User: The target is antibiotic biosynthesis monooxygenase from Hyphomicrobiales: MTQTPTKITAILTAHLGKAAELRTLLVGMAPLCRAEPGNLRWDVWRDRTHGERYVLDELYKDAAAVEAHRMTSHYQSYLAKIPELAERTAWILEAVEVV

The starting nanobody, numbered sequentially, is: EVQLQASGGGLVQAGGSLRLSCAASGRDLDIYLIAWFRQAPGKEREFVTAIILWFDLTSYTDSVKGRFTISRDNAKNTVYLEMNSLKPEDTAVYYCATLPTGRRRVNVGRLPFDYWGQGTQVTVSS

Predicted starting complex, target first:
Amino acid sequence: MTQTPTKITAILTAHLGKAAELRTLLVGMAPLCRAEPGNLRWDVWRDRTHGERYVLDELYKDAAAVEAHRMTSHYQSYLAKIPELAERTAWILEAVEVV
Amino acid sequence: EVQLQASGGGLVQAGGSLRLSCAASGRDLDIYLIAWFRQAPGKEREFVTAIILWFDLTSYTDSVKGRFTISRDNAKNTVYLEMNSLKPEDTAVYYCATLPTGRRRVNVGRLPFDYWGQGTQVTVSS
């Protein structure tokens, strides 16, 4: 069975005064997401010139792993908390040229 | 500087219950996540459960869902693991670990917890 990895990129821009709380949530989510069997990467990056903007770099072994991630209680709780903290945009991506 | 102490282990019969405690101490303590791991003889340390303290956000590995509950006591800076319906396969040394706030991290490991306490032995007999 050939696995087709699925990438998620998310951009989160903290609301005024919420950047520290957003950072705390994202850093806390990382180990929870990395413990999911189908997760290959869940990293938190911050814009070097806009300290209120964070980028999530997520990789999953296949689309089923993404579906499983979205059903976890930690993902559901995180998604419910985000509107208070940040504007969030996310994309589910397929490889075009990836090594 | 953070110090963690796991306690509350012991010997129980299958189907029994235990409550483990993870007490955090240290000057200028700023802890935002506490996790439980376990290591059975001859096996790698595995994730069991965690809580993000500011949000009371919990996660459990599948094998313990519905049987184990993580909770906290803010007044004591302590996290609890209630273990019910214990099985012989739950036998392990249980460890707690944390990720303090305010640190920038570039980790090459999958589960990059920095601060570990001594473990507490849980033995479940059939």

Reply: All structures and outcomes here are a model's predictions, unverified by experiment.

User: The binder's Ile52, in CDR2, rests against target Gly28, Met29 and Leu32. Does Ile52Thr retain, exceed or fall short of the starting design's predicted binding?

Reply: It is predicted to fall short, so the starting design remains the parent, the best design so far. The mutant has no reliable placement on the target. Threonine is probably too small and polar for this greasy stretch of helix.

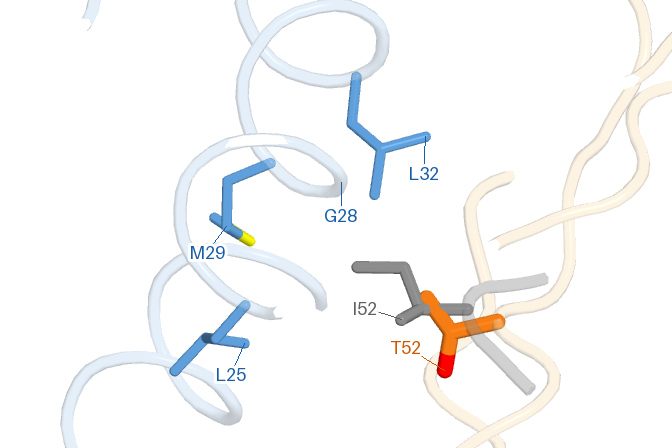
Ile52Thr near target Leu25, Gly28, Met29 and Leu32, with the old side chain gray, the new one orange and target residues blue. Here and below, any dashes link polar atoms that lie close in one sampled model; the description keeps to bonds found in a majority of the models.

User: Arg110, in CDR3, hydrogen-bonds to the backbone of target Arg34, Asn39 and Leu40. Is Arg110Tyr expected to make the binder stickier?

Reply: No, it is expected to be less sticky, and arginine stays. The complex becomes uncertain. Tyrosine presumably cannot replace a guanidinium group that donates hydrogen bonds in several directions.

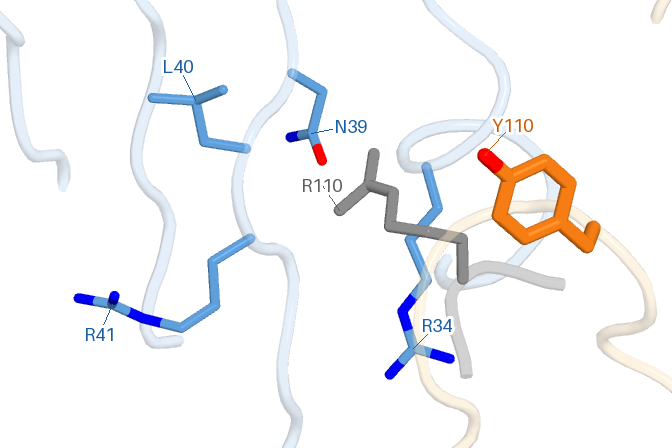
Arg110Tyr overlaid on the parent, near target Arg34, Asn39 and Leu40.

User: Phe55, in CDR2, touches target Glu21, Leu25 and Lys81. In CDR3, Arg103 has no lasting contact and Arg104 lies near the like-charged target Arg46. Do Phe55Asn, Arg103Lys and Arg104Pro together disrupt association?

Reply: Yes, predicted association is disrupted, and the parent stands. No dependable pose emerges. Losing the phenyl ring or kinking the loop with proline could be responsible, but the swaps cannot be separated.

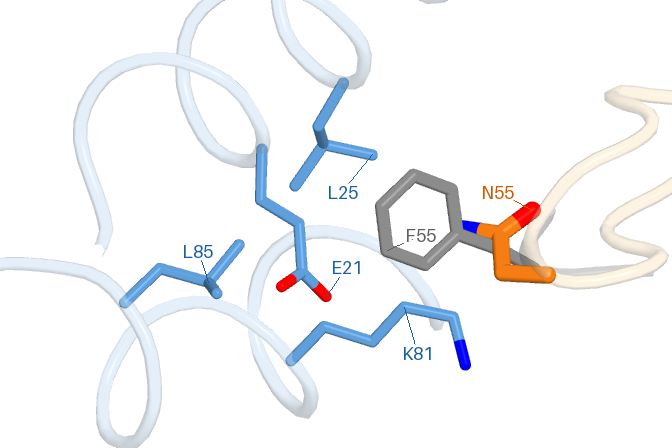
Phe55Asn overlaid on the parent, near target Glu21, Leu25, Lys81 and Leu85.

User: Val108, in CDR3, makes no consistent target contact. How does Val108Lys compare with the parent?

Reply: It exceeds the parent's predicted binding and becomes the new parent. Lysine finds no steady partner either, and binder Leu111 loses touch with target Ala35, so the contacts do not explain the gain.

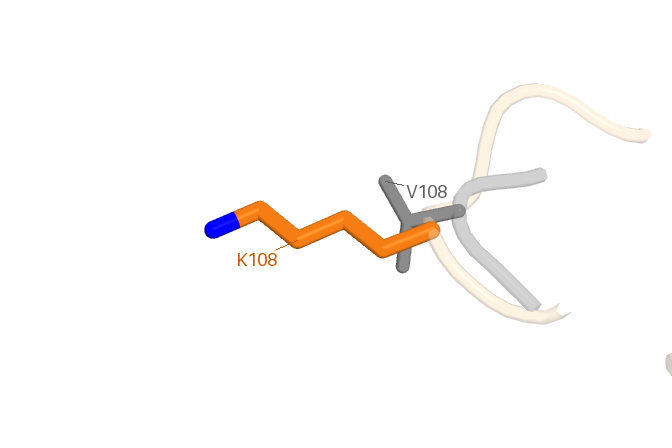
Val108Lys, with no target residue near enough to draw.

User: With Arg110 reaching the target backbone at Arg34, Asn39 and Leu40, is Arg110Gln predicted to be stickier?

Reply: No, it is predicted to be far less sticky and is dropped. Its position on the target is unresolved. Glutamine can donate hydrogen bonds, but probably lacks the necessary reach and charge.

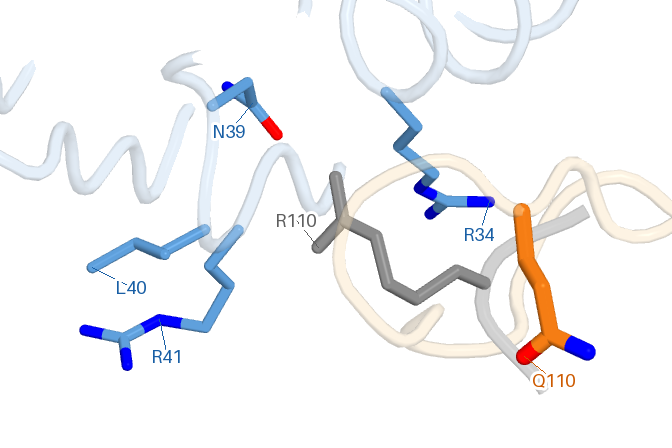
Arg110Gln overlaid on the parent, near target Arg34, Asn39 and Leu40.

User: Leu57, in CDR2, sits among target Met29, His74, Ser77, Tyr78 and Lys81. Does Leu57Ile disrupt association?

Reply: No, modelled association is strongly promoted, and the swap is kept. Isoleucine touches the same residues. Branching closer to the backbone may fit this space between helices better, though the contacts alone do not show why.

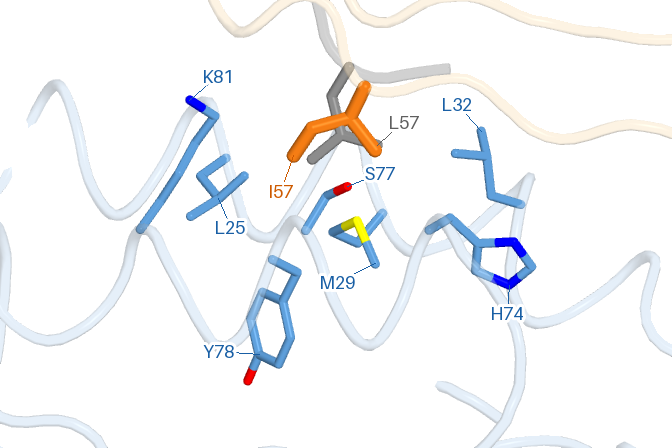
Leu57Ile among target Met29, His74, Ser77, Tyr78 and Lys81.

User: Tyr32, in CDR1, lies against target Thr24, Val27 and Gly28. Does Tyr32Val match, exceed or fall short of the parent?

Reply: Its computed binding exceeds the parent's, and it carries forward. Valine touches only target Thr24, while binder Phe55 gains target Leu85. A smaller side chain may let the neighboring loop settle more snugly.

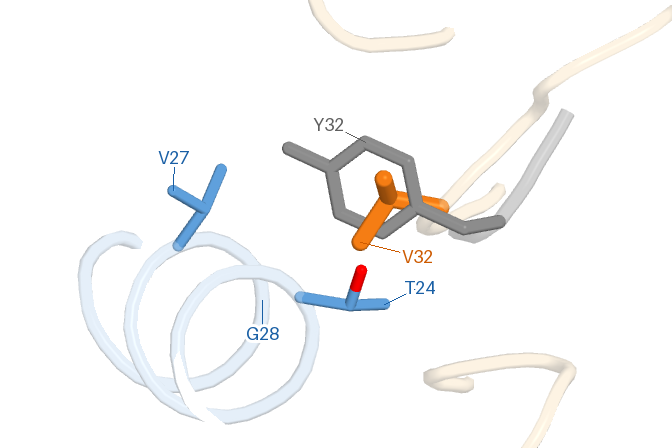
Tyr32Val beside target Thr24, Val27 and Gly28.

User: Arg110 both hydrogen-bonds to and leans on target Arg34 and Leu40, and also bonds to Asn39. Is Arg110Lys expected to be stickier?

Reply: No, the prediction is less sticky, so the parent stays. Lysine holds no steady contact; binder Phe55 also loses target Leu85, and binder Leu111 loses target Pro31. Positive charge apparently is not enough without arginine's forked tip.

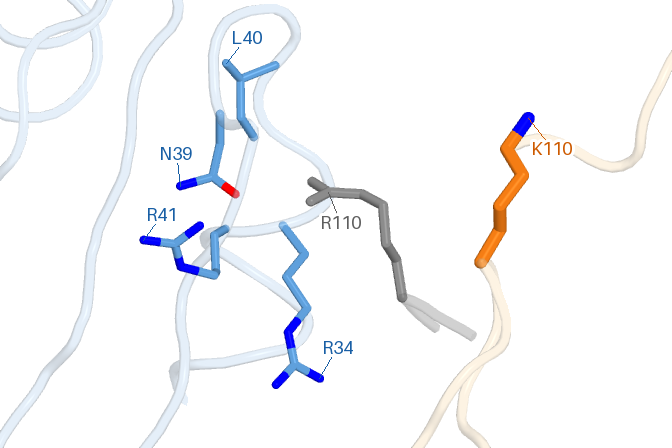
Arg110Lys near target Arg34, Asn39, Leu40 and Arg41.

User: Phe55 now touches target Glu21, Thr24, Leu25, Lys81 and Leu85. Ser59, in CDR2, meets target Leu32 and hydrogen-bonds to His74, while binder Arg110 keeps its backbone bonds. Do Phe55Tyr, Ser59Thr and Arg110Phe disrupt association?

Reply: Yes, predicted association is severely disrupted, and none is kept. The mutant cannot be placed with confidence. Losing arginine is a plausible cause, given the single swaps there, but the other changes may contribute.

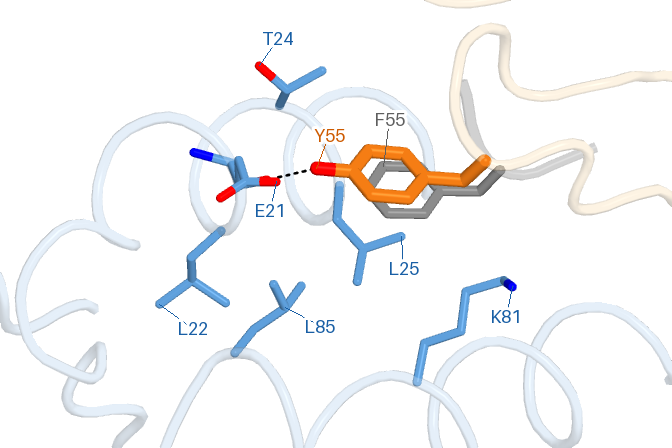
Phe55Tyr among target Glu21, Thr24, Leu25, Lys81 and Leu85.

User: Ala50, in CDR2, just grazes target Leu32. Does Ala50Leu retain, exceed or fall short of the parent's predicted binding?

Reply: It is predicted to fall far short, and alanine stays. There is no trustworthy pose to inspect, but leucine may need more room than this spot offers.

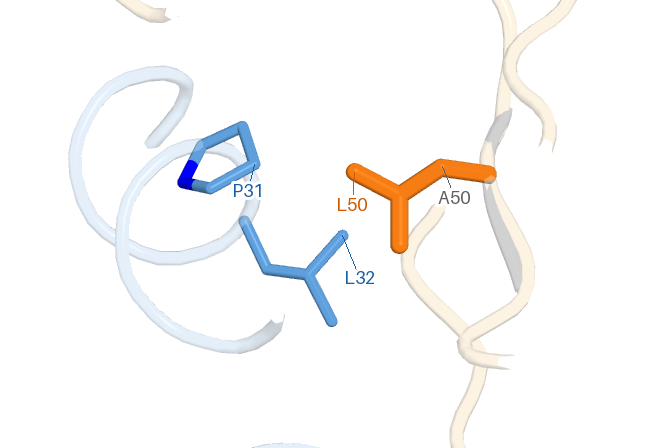
Ala50Leu overlaid on the parent, beside target Pro31 and Leu32.

User: At that same alanine beside target Leu32, is Ala50Ile expected to make the binder stickier?

Reply: No, it is expected to be much less sticky and is set aside. Isoleucine does reach target Pro31 and Leu32, but binder Leu99 loses its contact with that proline. Both larger residues probably crowd the interface, so a light contact need not mean a cavity to fill.

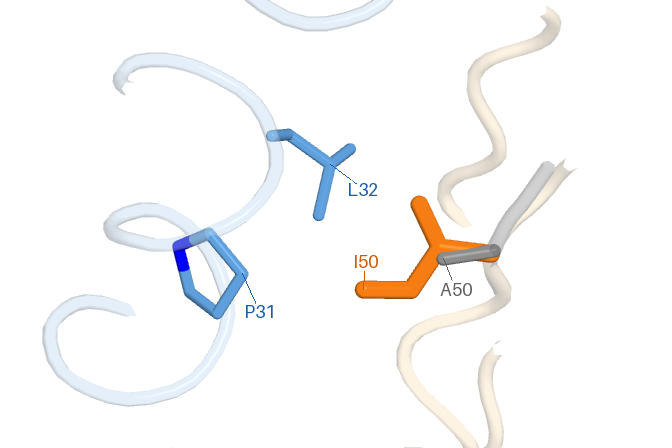
Ala50Ile beside target Pro31 and Leu32.

User: Trp54, in CDR2, brushes target Thr24. In CDR3, Arg104 is near target Arg46, and Leu111 touches target Pro31. Do Trp54Leu, Arg104Thr and Leu111Val disrupt association?

Reply: No, computed association is promoted, and all three enter the parent. Leu54 settles against target Thr24, Thr104 grazes target Arg23, and Val111 has no steady contact. Binder Thr101 gains a backbone hydrogen bond to target Arg23, although Leu99 leaves target Pro31 and Arg110's own backbone stops bonding to target Arg34. Closer packing or less charge repulsion could help, but no single swap can be credited.

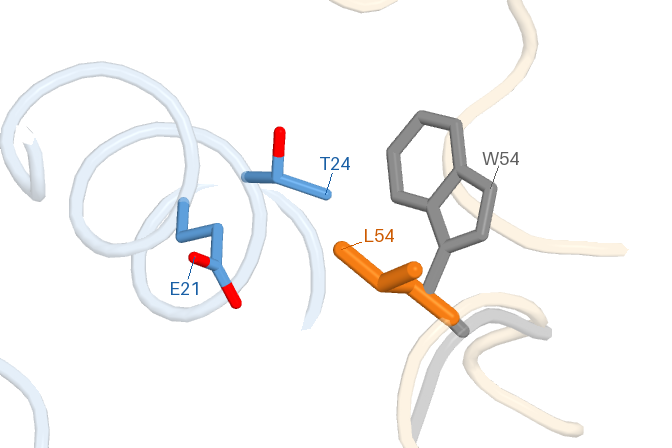
Trp54Leu near target Glu21 and Thr24.

User: Thr58, in CDR2, skims target Ser73 and His74. In CDR3, Thr104 grazes target Arg23 and Phe113 rests on target Pro31. How does a mutant with Thr58Asn, Thr104Asp and Phe113Trp compare?

Reply: It falls short of the parent's predicted binding and is dropped. Asn58 and Trp113 keep the old contacts, Asp104 forms salt bridges with target Arg23 and Arg46, and binder Arg103 gains a backbone hydrogen bond to Arg23. These favorable-looking contacts leave the decline unexplained.

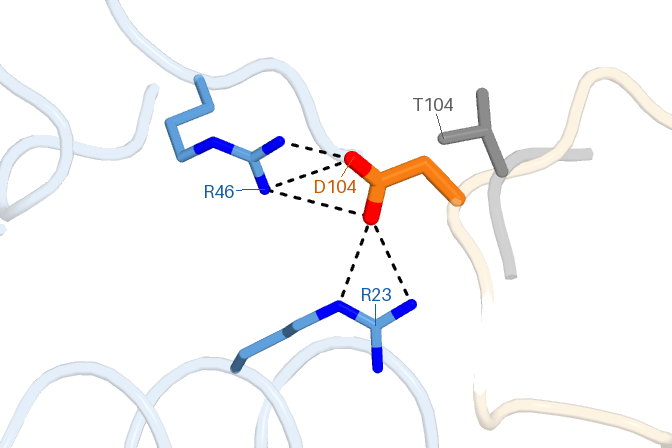
Thr104Asp near target Arg23 and Arg46.

User: Leu33, in CDR1, touches target Pro31; Ile52 covers target Gly28, Met29 and Leu32; and Thr104 brushes target Arg23. Are Leu33Asp, Ile52Phe and Thr104Ile predicted to make the binder stickier?

Reply: No, the prediction is far less sticky, and the parent remains. No clear arrangement emerges. Burying a charge or forcing a ring against the helix could each be costly, though neither is tested alone.

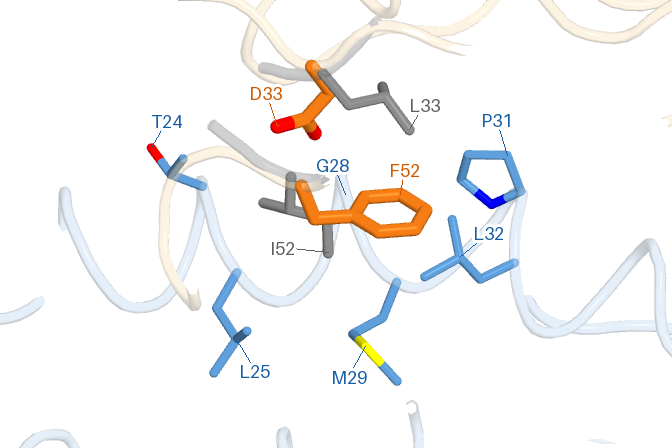
Ile52Phe and Leu33Asp overlaid on the parent, near target Gly28, Met29, Pro31 and Leu32.

User: Ser59 touches target Leu32 and hydrogen-bonds to target His74. Does Ser59Asn disrupt association?

Reply: No, modelled association is essentially unaffected, and the parent keeps serine. Asparagine preserves those contacts and adds a hydrogen bond to the backbone of target Leu32, without evident benefit. Either small polar residue seems to serve.

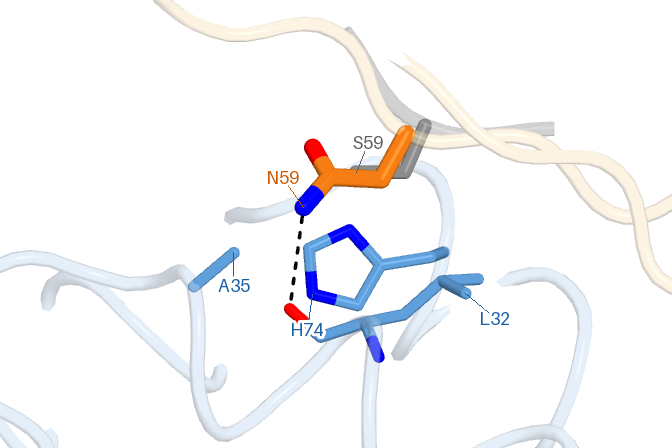
Ser59Asn near target Leu32, Ala35 and His74.

User: Ile57 now touches target His74 and Ser77. Thr101, in CDR3, bonds to target Arg23 and meets Thr24, while binder Arg110 holds the target backbone around Asn39. Do Ile57Val, Thr101Ser and Arg110Ser together match, exceed or fall short of the parent?

Reply: Their predicted binding falls far short, so none carries forward. Val57 keeps its neighbors and adds target Lys81, but Ser101 and Ser110 have no stable contacts. Binder Val32 and Leu99 regain target Thr24 and Pro31, respectively. The lost hydrogen bonds probably outweigh that extra packing.

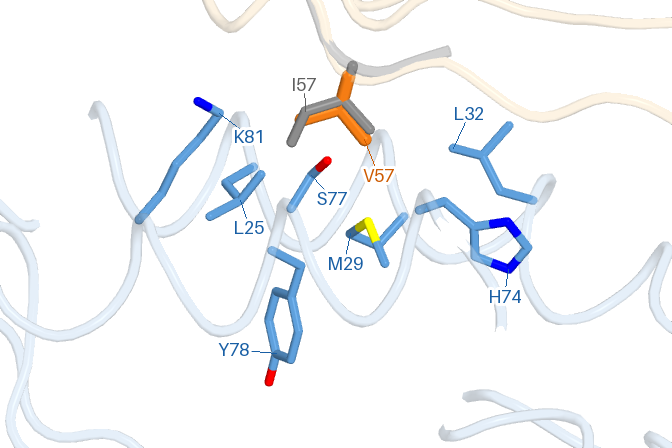
Ile57Val among target Met29, His74, Ser77 and Lys81.

User: Leu54 touches target Thr24, Arg110 bonds to target Arg34, Asn39 and Leu40, and Phe113 sits on target Pro31. Are Leu54Lys, Arg110Lys and Phe113Ile expected to make the binder stickier?

Reply: No, it is expected to be less sticky, and the parent stands. Lys54 shifts to target Glu21, Lys110 bonds only to the backbone of target Asn39, and Ile113 has no steady contact. Binder Thr101 loses its bond to target Arg23, while Val32 and Leu99 pick up target Thr24 and Pro31. Lysine again seems an incomplete substitute for arginine, though the other swaps may share the cost.

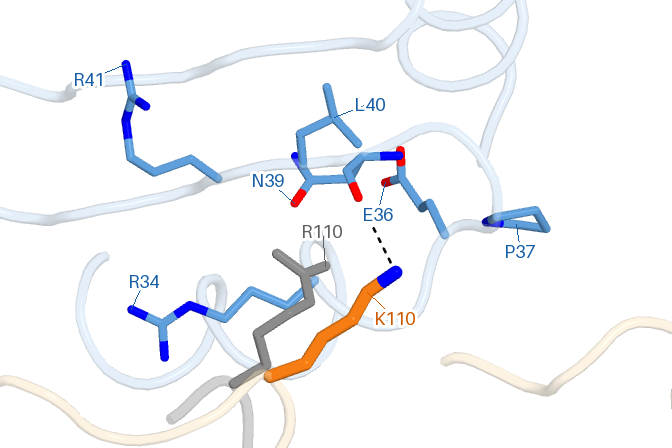
Arg110Lys near target Arg34, Glu36, Asn39 and Leu40.

User: Which design is best overall?

Reply: The one carrying Tyr32Val, Trp54Leu, Leu57Ile, Arg104Thr, Val108Lys and Leu111Val has a confidently modelled interface and is predicted to bind far better than the start. Its sequence is: EVQLQASGGGLVQAGGSLRLSCAASGRDLDIVLIAWFRQAPGKEREFVTAIILLFDITSYTDSVKGRFTISRDNAKNTVYLEMNSLKPEDTAVYYCATLPTGRTRVNKGRVPFDYWGQGTQVTVSS

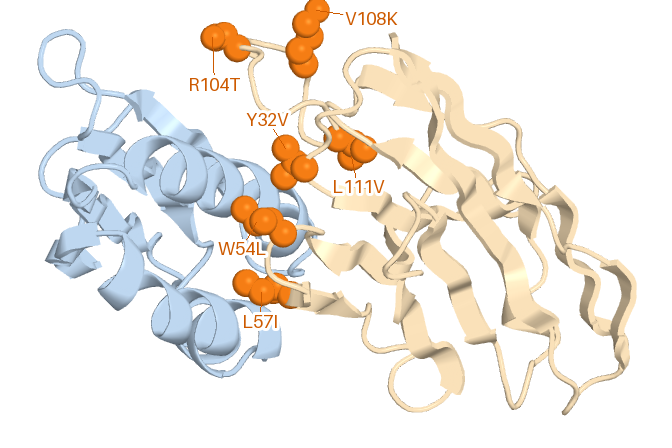
The final complex, with the target pale blue, the binder pale orange and side chains that differ from the start as orange spheres.

User: What does this target want from a binder?

Reply: The predictions favor arginine at binder position 110, hydrogen-bonding to the backbone of target Arg34, Asn39 and Leu40. Every mutant replacing it fares worse, even with lysine.

They also favor a hydrophobic CDR2 face against the target's helices: Ile52 on Gly28, Met29 and Leu32; Phe55 by Leu25, Lys81 and Leu85; and Ile57, the most helpful single swap, by His74 and Ser77. At binder position 59, serine or asparagine supplies a hydrogen bond to target His74.

Around this core, binder Leu33 and Phe113 cover target Pro31, framework Phe47 meets target Ala35, and Thr101 bonds to target Arg23, though none is tested alone. Valine is preferred to tyrosine at 32, and lysine to valine at 108, the latter for unclear reasons. Leu54, Thr104 and Val111 are supported only as a set.

The predictions argue against bulk at binder position 50, polar threonine at 52, and assuming that added contacts, even salt bridges, make a better design.